Scientist: The target is a helix-turn-helix transcriptional regulator from Clostridia: MGDRIRETRKRLNLTQEQLAESLDISVNYISEIERSLKHPSLQVFIKLIEVLDVSADYLLRDTVSTRNLYGDKVLGRKLERLTPKQRVALEALIDTYIEYLD

The starting antibody Fv, numbered sequentially along its heavy (HC) and light (LC) chains, is: VH: QVQLQQSGPGLVKPSQTLSLTCGISGDSVSGSRYEVNWLRQSPSRGLEWLGRTFVSSTGLNDYAVSMKSRITINPDTSRNQFSLQLNSVTPEDTAVYYCARLTLRRIFGVPEVDSVWGRGTLVTVSS VL: QSVLTQPPSASGTPGQRVTISCSGSSSNTGILHENWYQQVPGKPPKLLIYYNDFRPSGVSDRFSGSKSGTSASLAISGLQSEDEADYYCEAEDAKTDEDVFGGGTKLTVL

A model of the two together, with the target as the first chain:
């Protein structure tokens, strides 16, 4: 969880100070959450999802079994067989299809 | 006992790539989260942090701002080996290079930090 | 050049108490935890104090750390000749995600 919070924060070009301000918590608490020394409270976790614009599933992937987070286990297992390159290609196809439907 | 074993060339020519490897051996790797940090030390610049890698599925690295354009840290967690690459070296990159493993956790609210350093590798950049 | 500021040298006589200061900023020492390292000549640094005032196992209780605002201090009580070494402070910077170090303090035991 902490690793994924830090990864997402850095991808968004946010400092720890900026994230802490957005969550109305201390910078030290952010630092400890990111290093997995502390778990965020439920209220802080919900704010993290909103501020970082990520799913709870993504943040919890290494903490909770992902099989229970997917509604369709058959689709999830098919996606697991794809290489990273194949998955990027599939995402591009999905995006193109969605744009066509608009 | 956890030990860090460093390897790599002691002499590198200007404009080449410096490559170092740090191997971690011992009994305490399982179940603990840890970081591997790379540092260097010279008489003119003192102790200088270069970057770190977190042992995670994300492959997250932090790099010193001054080094971002030239540095790469590559974890190989299956072999407990960590490499540093520094591109386009100059004589100012001459230093003793260290790897260090940092393990952090809280036990009943009390922080516990374990820090283990390699012996260092002197790298000289000279023609 | 060092992000954290330390005096370049300190001295004391055996049995005395010596303090070494470290001055940082609001983005590092003022917010995040301070660590201290001891380096004996020819050896790598060794962690002496972490999280401002905790000691690793095997470090004498003669060593203590404290922090107030953007400043931190290492204190060495009952000074001994083997305490002659270089001492570095370190903190994480909350703006850059870097670890930043002081320039080091050479402690001489007279």
């Amino acid at each position: 969880m902490g690793d994924r919070i830090r990864e997402t924060r850095k991808r968004l070009n946010l400092t720890q100070e900026q994230l802490a301000e957005s969550l109305d918590i201390s910078v030290n608490y952010i630092s400890e959450i990111e290093r997995s020394l502390k778990h965020p409270s439920l209220q802080v976790f919900i704010k993290l999802i909103e501020v970082l614009d990520v799913s709870a599933d993504y943040l919890l992937r290494d903490t909770v079994s992902t099989r229970n987070l997917y509604g369709d286990k058959v689709l999830g297992r098919k996606l697991e067989r794809l290489t990273p390159k194949q998955r990027v290609a599939l995402e591009a196809l999905i995006d193109t299809y969605i744009e066509y439907l608009d | 006992q956890v030990q860090l074993q460093q390897s790599g060339p002691g002499l590198v020519k200007p404009s080449q790539t410096l490559s170092l490897t740090c191997g971690i051996s011992g009994d305490s790797v399982s179940g603990s989260r840890y970081e591997v940090n790379w540092l260097r030390q010279s008489p003119s610049r003192g102790l200088e942090w270069l970057g770190r890698t977190f042992v995670s599925s994300t492959g997250l690295n932090d790099y010193a701002v001054s080094m971002k354009s030239r540095i790469t840290i590559n974890p190989d967690t299956s072999r407990n080996q960590f490499s540093l690459q520094l591109n386009s070296v100059t004589p100012e990159d001459t230093a003793v290079y260290y790897c260090a493993r940092l393990t952090l956790r809280r036990i009943f609210g009390v922080p516990e930090v374990d820090s283990v350093w390699g012996r260092g590798t002197l790298v000289t950049v000279s023609s | 050049q060092s992000v954290l500021t330390q005096p370049p040298s300190a001295s004391g006589t055996p049995g005395q108490r010596v303090t070494i200061s470290c001055s940082g900023s609001s983005s590092n020492t003022g917010i995040l935890h301070e660590n201290w390292y001891q380096q004996v000549p020819g050896k790598p640094p060794k962690l002496l104090i972490y999280y401002n005032d905790f000691r690793p196992s095997g470090v004498s209780d003669r060593f203590s750390g404290s922090k107030s605002g953007t400043s931190a201090s290492l204190a060495i009580s009952g000074l001994q000749s083997e305490d002659e070494a270089d001492y570095y402070c370190e903190a994480e910077d909350a703006k850059t995600d870097e670890d930043v170090f002081g320039g080091g303090t050479k402690l001489t035991v007279l």

All structures and effects here are computed rather than measured.

Would you expect LC L32F to destabilise the complex?

Colleague: Yes, it is predicted to be less stable than with the starting design, which remains the baseline. LC Leu32 in CDR-L1 rests against target Val27, whereas the phenylalanine design cannot be placed reliably. The rigid ring may be too bulky for this spot.

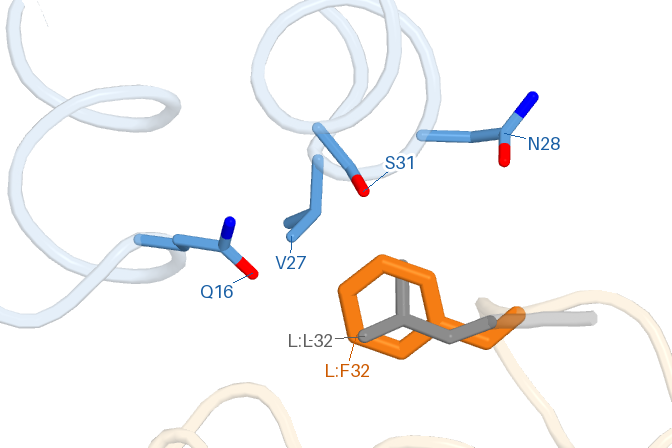
LC L32F near target Gln16, Val27, Asn28 and Ser31, with the old side chain gray, the new one orange and target residues blue. Dashes in these pictures mark polar contacts in a single prediction; the description keeps to bonds found in a majority of the models.

Scientist: How does the HC L104I design bind compared with the baseline?

Colleague: About equally in the predictions, so leucine stays. HC Leu104 in CDR-H3 lies against target Leu37, while isoleucine only grazes target Arg35, Ser36 and Leu37. Moving the branch closer to the backbone seems to loosen this hydrophobic contact at little cost.

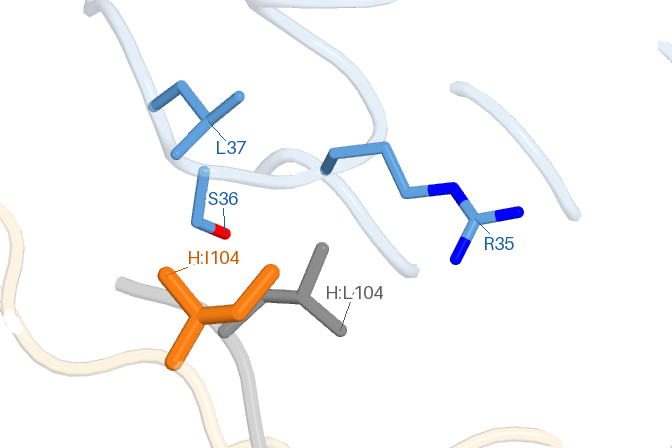
HC L104I near target Arg35, Ser36 and Leu37, with the old binder overlaid on the new pose.

Scientist: Does LC K95T improve complementarity at the interface?

Colleague: No, predicted binding is essentially unchanged, and lysine is kept. Either side chain at this CDR-L3 position leans on target Glu17, suggesting that the positive charge adds little here. Elsewhere, HC Arg33 loses its hydrogen bond to target Ser36.

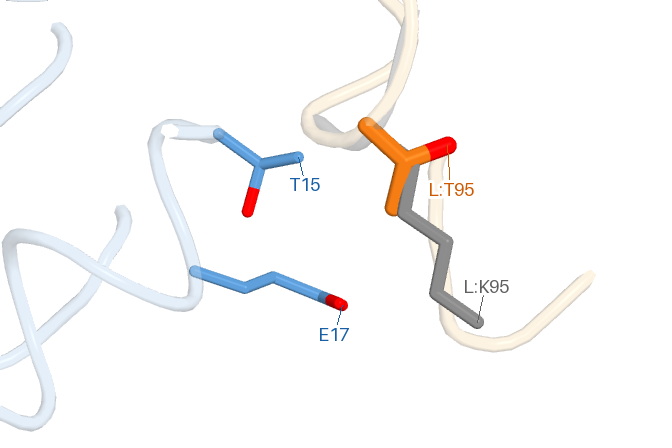
LC K95T beside target Thr15 and Glu17.

Scientist: If HC T58I is introduced, what happens to binding?

Colleague: Predicted binding increases, and this becomes the baseline. In CDR-H2, threonine contacts only target Glu7, while isoleucine also reaches Asp3 and Arg4. Those helical residues are charged, but their side chains have nonpolar stems that a larger hydrophobic group can plausibly cover.

Further away, HC Phe54 gains contact with target Arg35, LC Leu32 meets target Asn28, and LC Tyr51 hydrogen-bonds to target Ser31. The bond from HC Arg33 to target Ser36 is lost.

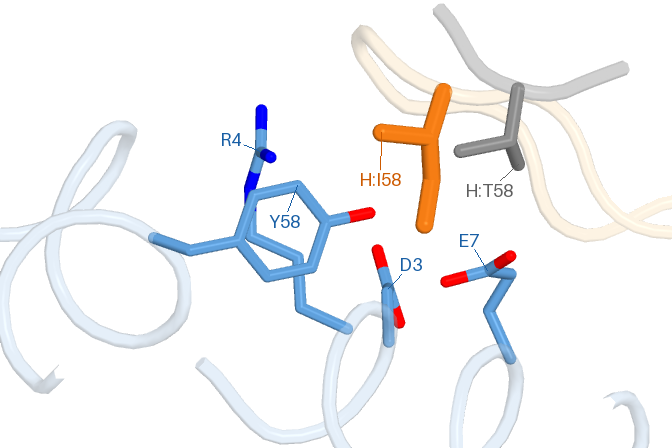
HC T58I among target Asp3, Arg4, Glu7 and Tyr58, with the old binder overlaid on the new pose.

Scientist: Is HC R33L likely to destabilise the complex?

Colleague: Yes, the predicted loss is large, so arginine stays. HC Arg33 in CDR-H1 only brushes target Met1, Asp3, Ser36 and Asp62 in the baseline, yet leucine leaves no credible bound arrangement. Such light contacts hardly explain the drop, although a positive charge near two acidic residues may matter.

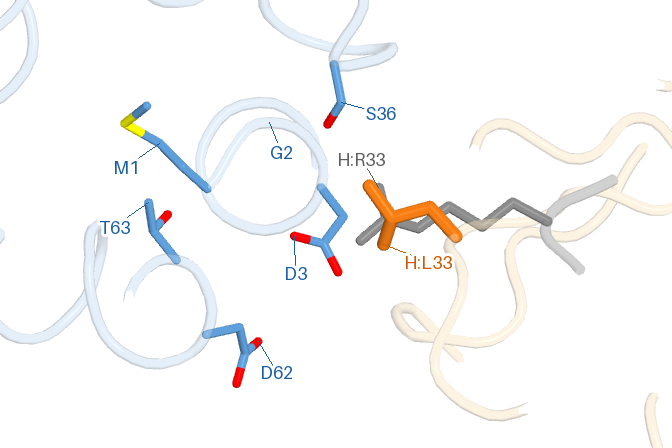
HC R33L near target Met1, Asp3, Ser36 and Asp62.

Scientist: Describe how LC A94G + LC K95R binds relative to the baseline.

Colleague: It is predicted to bind more weakly and is set aside. LC Gly94 preserves alanine's backbone hydrogen bond with target Gln16, and LC Arg95 meets target Glu17 as lysine does. However, HC Phe54 leaves target Arg35, and HC Ser57 loses its hydrogen bonds to target Arg4 and Asp62. Glycine might loosen CDR-L3, but the two effects cannot be separated.

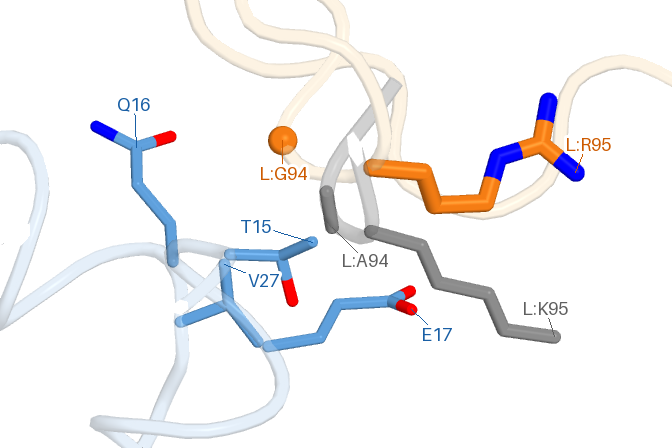
LC A94G + LC K95R beside target Thr15, Gln16, Glu17 and Val27.

Scientist: Does HC V110N + LC I31A + LC H33T make the surfaces more complementary?

Colleague: Yes, modelled binding improves, and all three enter the baseline. HC position 110 has no lasting target contact before or after. In CDR-L1, LC Ala31 skims target Asn28, where isoleucine has no stable contact. LC His33 touches target Asn28 and Glu32 and bonds to the Asn28 backbone, while threonine merely grazes Asn28.

LC Leu32 loses contact with target Asn28, but LC Tyr51 settles against target Ser31 and hydrogen-bonds to target Arg35, which HC Arg33 now contacts too. Smaller CDR-L1 side chains may let their neighbours seat better, though no single substitution can take the credit.

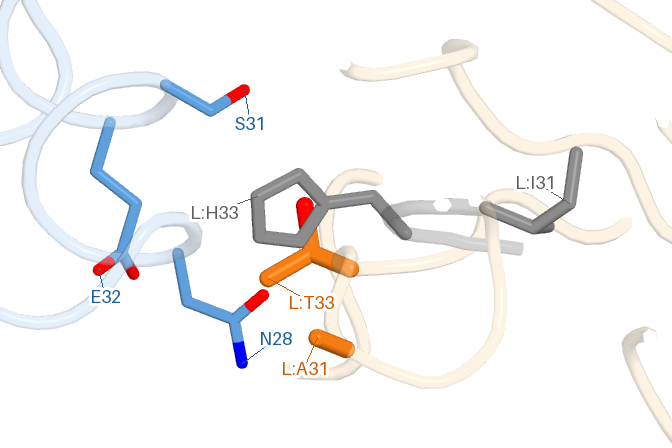
LC I31A + LC H33T near target Asn28, Ser31 and Glu32.

Scientist: What happens to binding with HC R105L?

Colleague: Predicted binding falls sharply, so the baseline stands. Neither side chain holds onto the target, but neighbouring HC Arg106 loses its hydrogen bonds to the backbone of target Ser36 and Leu37, and LC Tyr51 no longer rests on target Ser31. That suggests an indirect effect on the shape of CDR-H3 in this particular baseline.

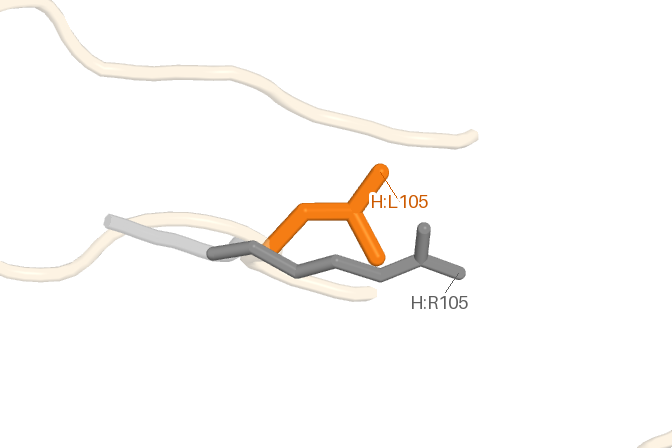
HC R105L, with no target residue close enough to be drawn.

Scientist: Would you expect LC F54K + LC A94G to destabilise the complex?

Colleague: Yes, computed stability drops, and neither is kept. LC Phe54 in CDR-L2 sits against target Leu37, a hydrophobic contact that lysine does not sustain. LC Gly94 again retains the backbone bond with target Gln16. Also lost are LC Tyr50's contact with target Leu37, HC Phe54's with target Arg35, and LC Tyr51's bond to target Ser31. Uncovering the target leucine is a plausible cause, but glycine could contribute.

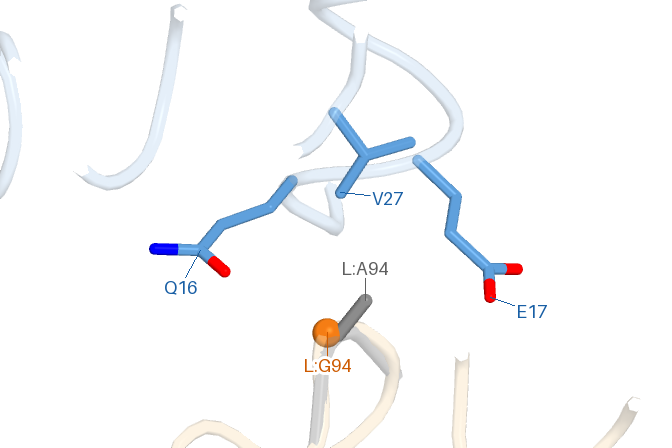
LC A94G beside target Gln16, Glu17 and Val27.

Scientist: How does HC V113A compare with the baseline in binding?

Colleague: It is expected to bind far more weakly, so valine stays. HC Val113 has no persistent target contact, yet the alanine design finds no dependable binding position. The contacts do not explain this; perhaps valine's bulk supports CDR-H3 from within.

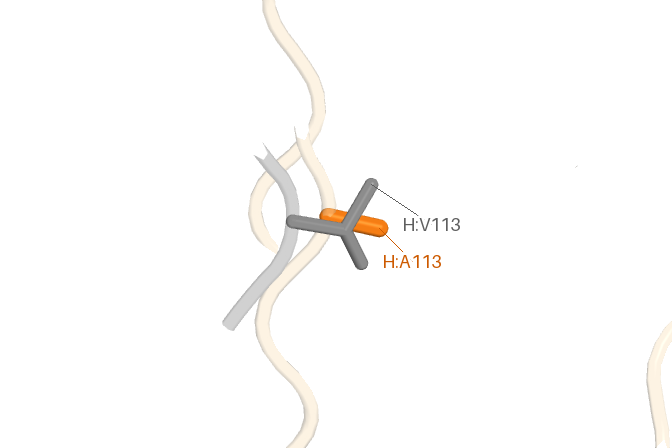
HC V113A overlaid on the earlier design's pose, with no target residue near enough to show.

Scientist: Does HC R52D + LC A94Y improve the fit to the target?

Colleague: No, predicted binding is much worse, and the pair is dropped. HC Arg52 lies near target Arg6 and Arg35, so reversing its charge looks attractive on paper, while LC Ala94 bonds backbone to backbone with target Gln16. The new design yields no trustworthy complex to inspect. Tyrosine may crowd that close approach, or aspartate may disturb the binder's acidic groups around the same target arginines.

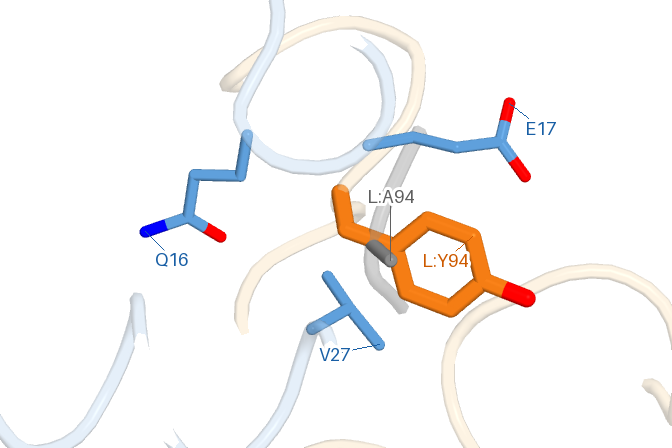
LC A94Y near target Gln16, Glu17 and Val27.

Scientist: Suppose HC L60Y + LC Y51K goes in. What happens to binding?

Colleague: It decreases greatly in the predictions, leaving the baseline unchanged. HC Tyr60 covers target Arg6, Glu7 and Lys10 just as leucine does. LC Tyr51 in CDR-L2 contacts target Ser31, Glu32, Arg35 and Leu37, hydrogen-bonding to Ser31 and Arg35. Lysine keeps only the Leu37 contact and puts a positive charge beside Arg35. HC Arg33 also trades contact with target Arg35 for a bond to target Ser36. The LC substitution looks the likelier cause, though it is not isolated.

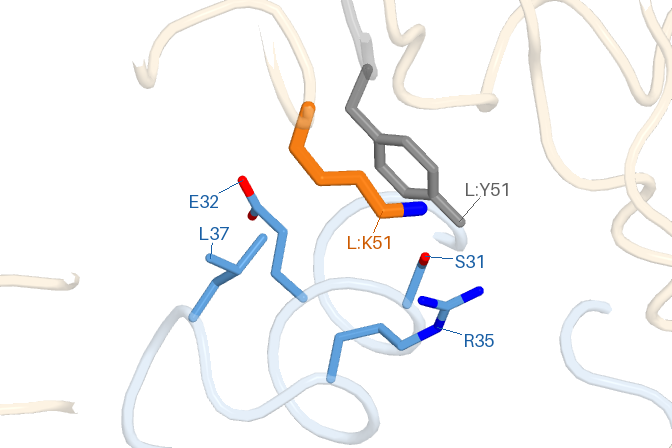
LC Y51K among target Ser31, Glu32, Arg35 and Leu37.

Scientist: Would HC R106L + LC L32S + LC Y51L destabilise the complex?

Colleague: Yes, severe destabilisation is predicted, and none carries forward. In the baseline, HC Arg106 bonds to the backbone of target Ser36 and Leu37, LC Tyr51 bonds to target Ser31 and Arg35, and LC Leu32 lightly brushes target Val27 and Asn28. The new design cannot be positioned with confidence. Leucine side chains cannot form those hydrogen bonds, which may account for some of the loss.

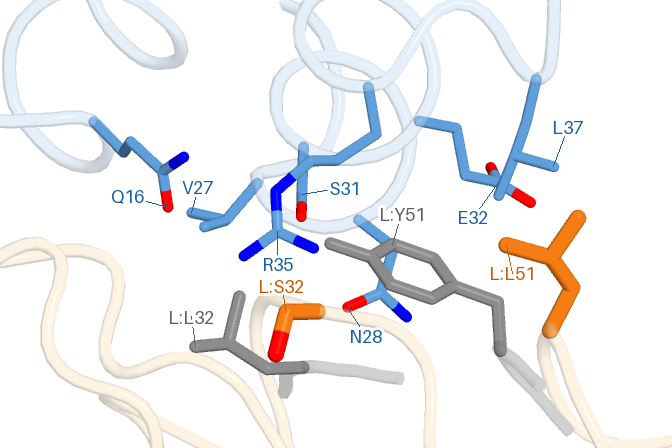
LC L32S + LC Y51L overlaid on the earlier design's pose, near target Val27, Asn28, Ser31, Glu32, Arg35 and Leu37.

Scientist: Describe how the HC S57Y design binds compared with the baseline.

Colleague: Its modelled binding is weaker, so serine remains. HC Ser57 in CDR-H2 hydrogen-bonds to target Arg4 and Asp62, whereas tyrosine lies against target Asp3 and Glu7. HC Ile58 loses contact with target Asp3, and the bonds from LC Tyr51 to target Arg35 and LC Glu92 to target Ser31 disappear. The ring may compete with the adjacent isoleucine for space.

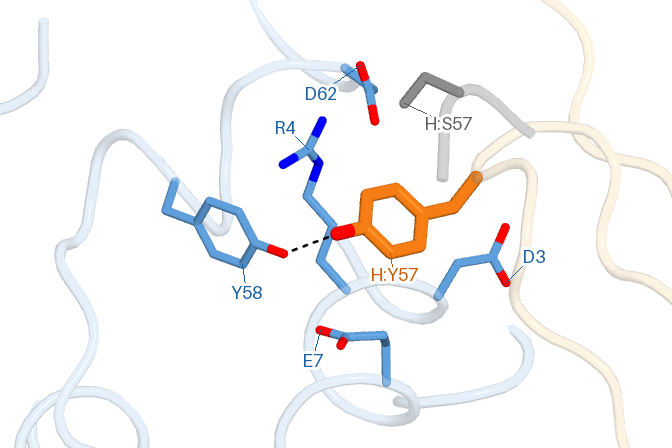
HC S57Y among target Asp3, Arg4, Glu7, Tyr58 and Asp62.

Scientist: Does HC E112V + LC E34V improve complementarity?

Colleague: Yes, predicted binding improves, making this the baseline. Neither position, in CDR-H3 and CDR-L1 respectively, keeps contact with the target before or after. However, HC Arg106 gains a salt bridge to target Glu32 and contact with target Leu37, and the HC Asn61 backbone bonds to target Lys10.

In exchange, HC Ser57 loses its bond to target Arg4, HC Leu60 leaves target Lys10, and HC Leu104 leaves target Ser36. Replacing two acids with compact hydrophobic residues may reshape the loops, but their separate contributions are unknown.

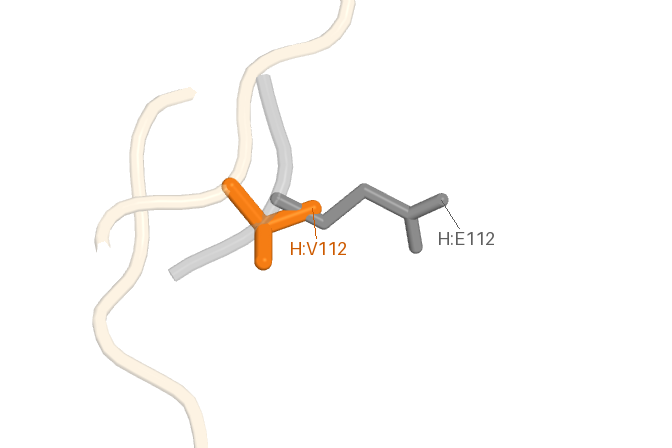
HC E112V, with the old binder overlaid on the new pose and no target residue close enough to show.

Scientist: What happens to binding on introducing HC R105L + LC K95R?

Colleague: Predicted binding stays about level, so neither is adopted. Both side chains at HC position 105 just skim target Leu37. LC Arg95 keeps lysine's contact with target Glu17 and adds a salt bridge, while LC Ala94 swaps its packing there for a backbone bond. LC Asp97 gains a salt bridge to target Lys10 as HC Asn61 loses its bond to it.

HC R105L alone is very costly in the earlier baseline, so either the new arginine compensates or the intervening substitutions make leucine tolerable.

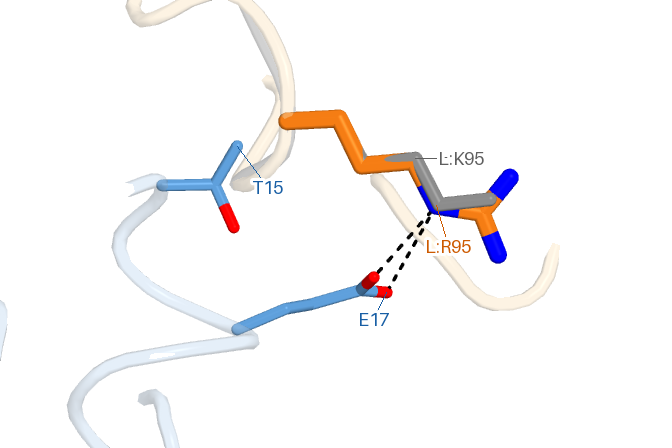
LC K95R beside target Thr15 and Glu17, with the old binder overlaid on the new pose.

Scientist: Do you expect LC K95Y to destabilise the complex?

Colleague: Yes, lower stability is predicted, and lysine stays. Tyrosine extends the contact from target Glu17 to Thr15. HC Leu60 regains target Lys10, LC Glu92 bonds to target Gln16, and LC Ala94 exchanges packing for a backbone bond with target Glu17, while HC Asn61 loses its bond to target Lys10. These contacts do not clearly explain the decline. Since threonine is tolerated earlier, bulk seems a likelier problem than lost charge.

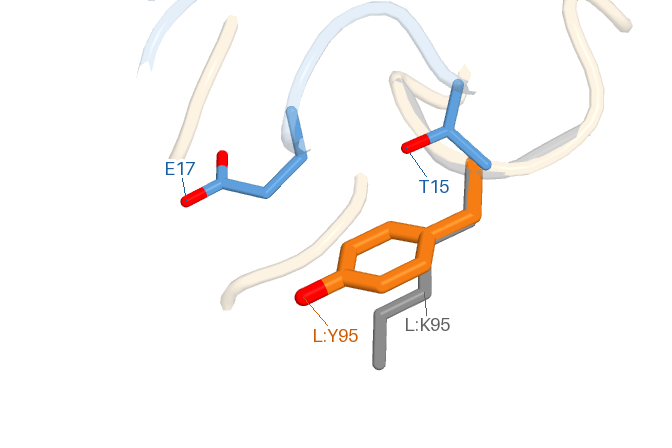
LC K95Y beside target Thr15 and Glu17.

Scientist: How does HC S57E bind relative to the baseline?

Colleague: Much the same in the predictions, so serine is retained. Its hydrogen bond to target Asp62 gives way to glutamate resting against that residue, despite their like charges. The added contact may offset the repulsion, and a flexible side chain may fit more easily than tyrosine's ring.

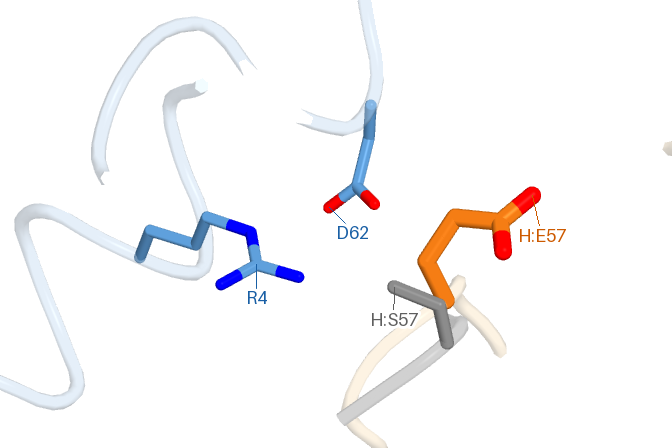
HC S57E near target Arg4 and Asp62.

Scientist: Which design is best overall?

Colleague: It is HC T58I + HC V110N + HC E112V + LC I31A + LC H33T + LC E34V. It is predicted to bind far better than the starting design, with moderate confidence in the interface. Its sequence is: VH: QVQLQQSGPGLVKPSQTLSLTCGISGDSVSGSRYEVNWLRQSPSRGLEWLGRTFVSSIGLNDYAVSMKSRITINPDTSRNQFSLQLNSVTPEDTAVYYCARLTLRRIFGNPVVDSVWGRGTLVTVSS VL: QSVLTQPPSASGTPGQRVTISCSGSSSNTGALTVNWYQQVPGKPPKLLIYYNDFRPSGVSDRFSGSKSGTSASLAISGLQSEDEADYYCEAEDAKTDEDVFGGGTKLTVL

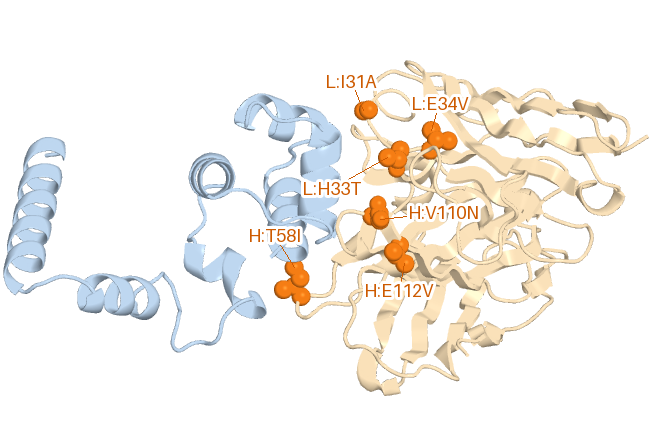
The whole final complex, with the target pale blue, the binder pale orange and side chains that differ from the start as orange spheres.

Scientist: What does this target want from a binder?

Colleague: The predictions favor acidic partners for its basic patch: HC Glu35 with target Arg35, HC Asp62 with target Arg6 and Lys10, LC Glu92 with target Arg6 and Arg35, and LC Asp97 with target Arg6 and Arg9. None of these is substituted, so their importance is inferred from contacts. Binder arginines supply the opposite charge, HC Arg33 to target Asp3 and HC Arg106 to target Glu32.

They also favor hydrophobic side chains along the target's surface. HC Ile58 over target Asp3, Arg4 and Glu7 is the one gain traced to a single substitution. HC Phe54 and HC Leu60 cover target Arg6, HC Leu104 meets target Leu37, and LC Leu32 meets target Val27. LC Tyr51 offers both a ring and a hydrogen bond, finally to target Glu32, while LC Ala94 pairs with the backbone of target Gln16.

Smaller residues at LC 31 and 33, and valines at HC 112 and LC 34, are supported only within their combinations. The predictions argue against aromatic rings at LC 32, LC 95 and HC 57, and against leucine at HC 33. They also call for care in CDR-H3, where even trimming HC Val113, which has no lasting target contact, is very costly.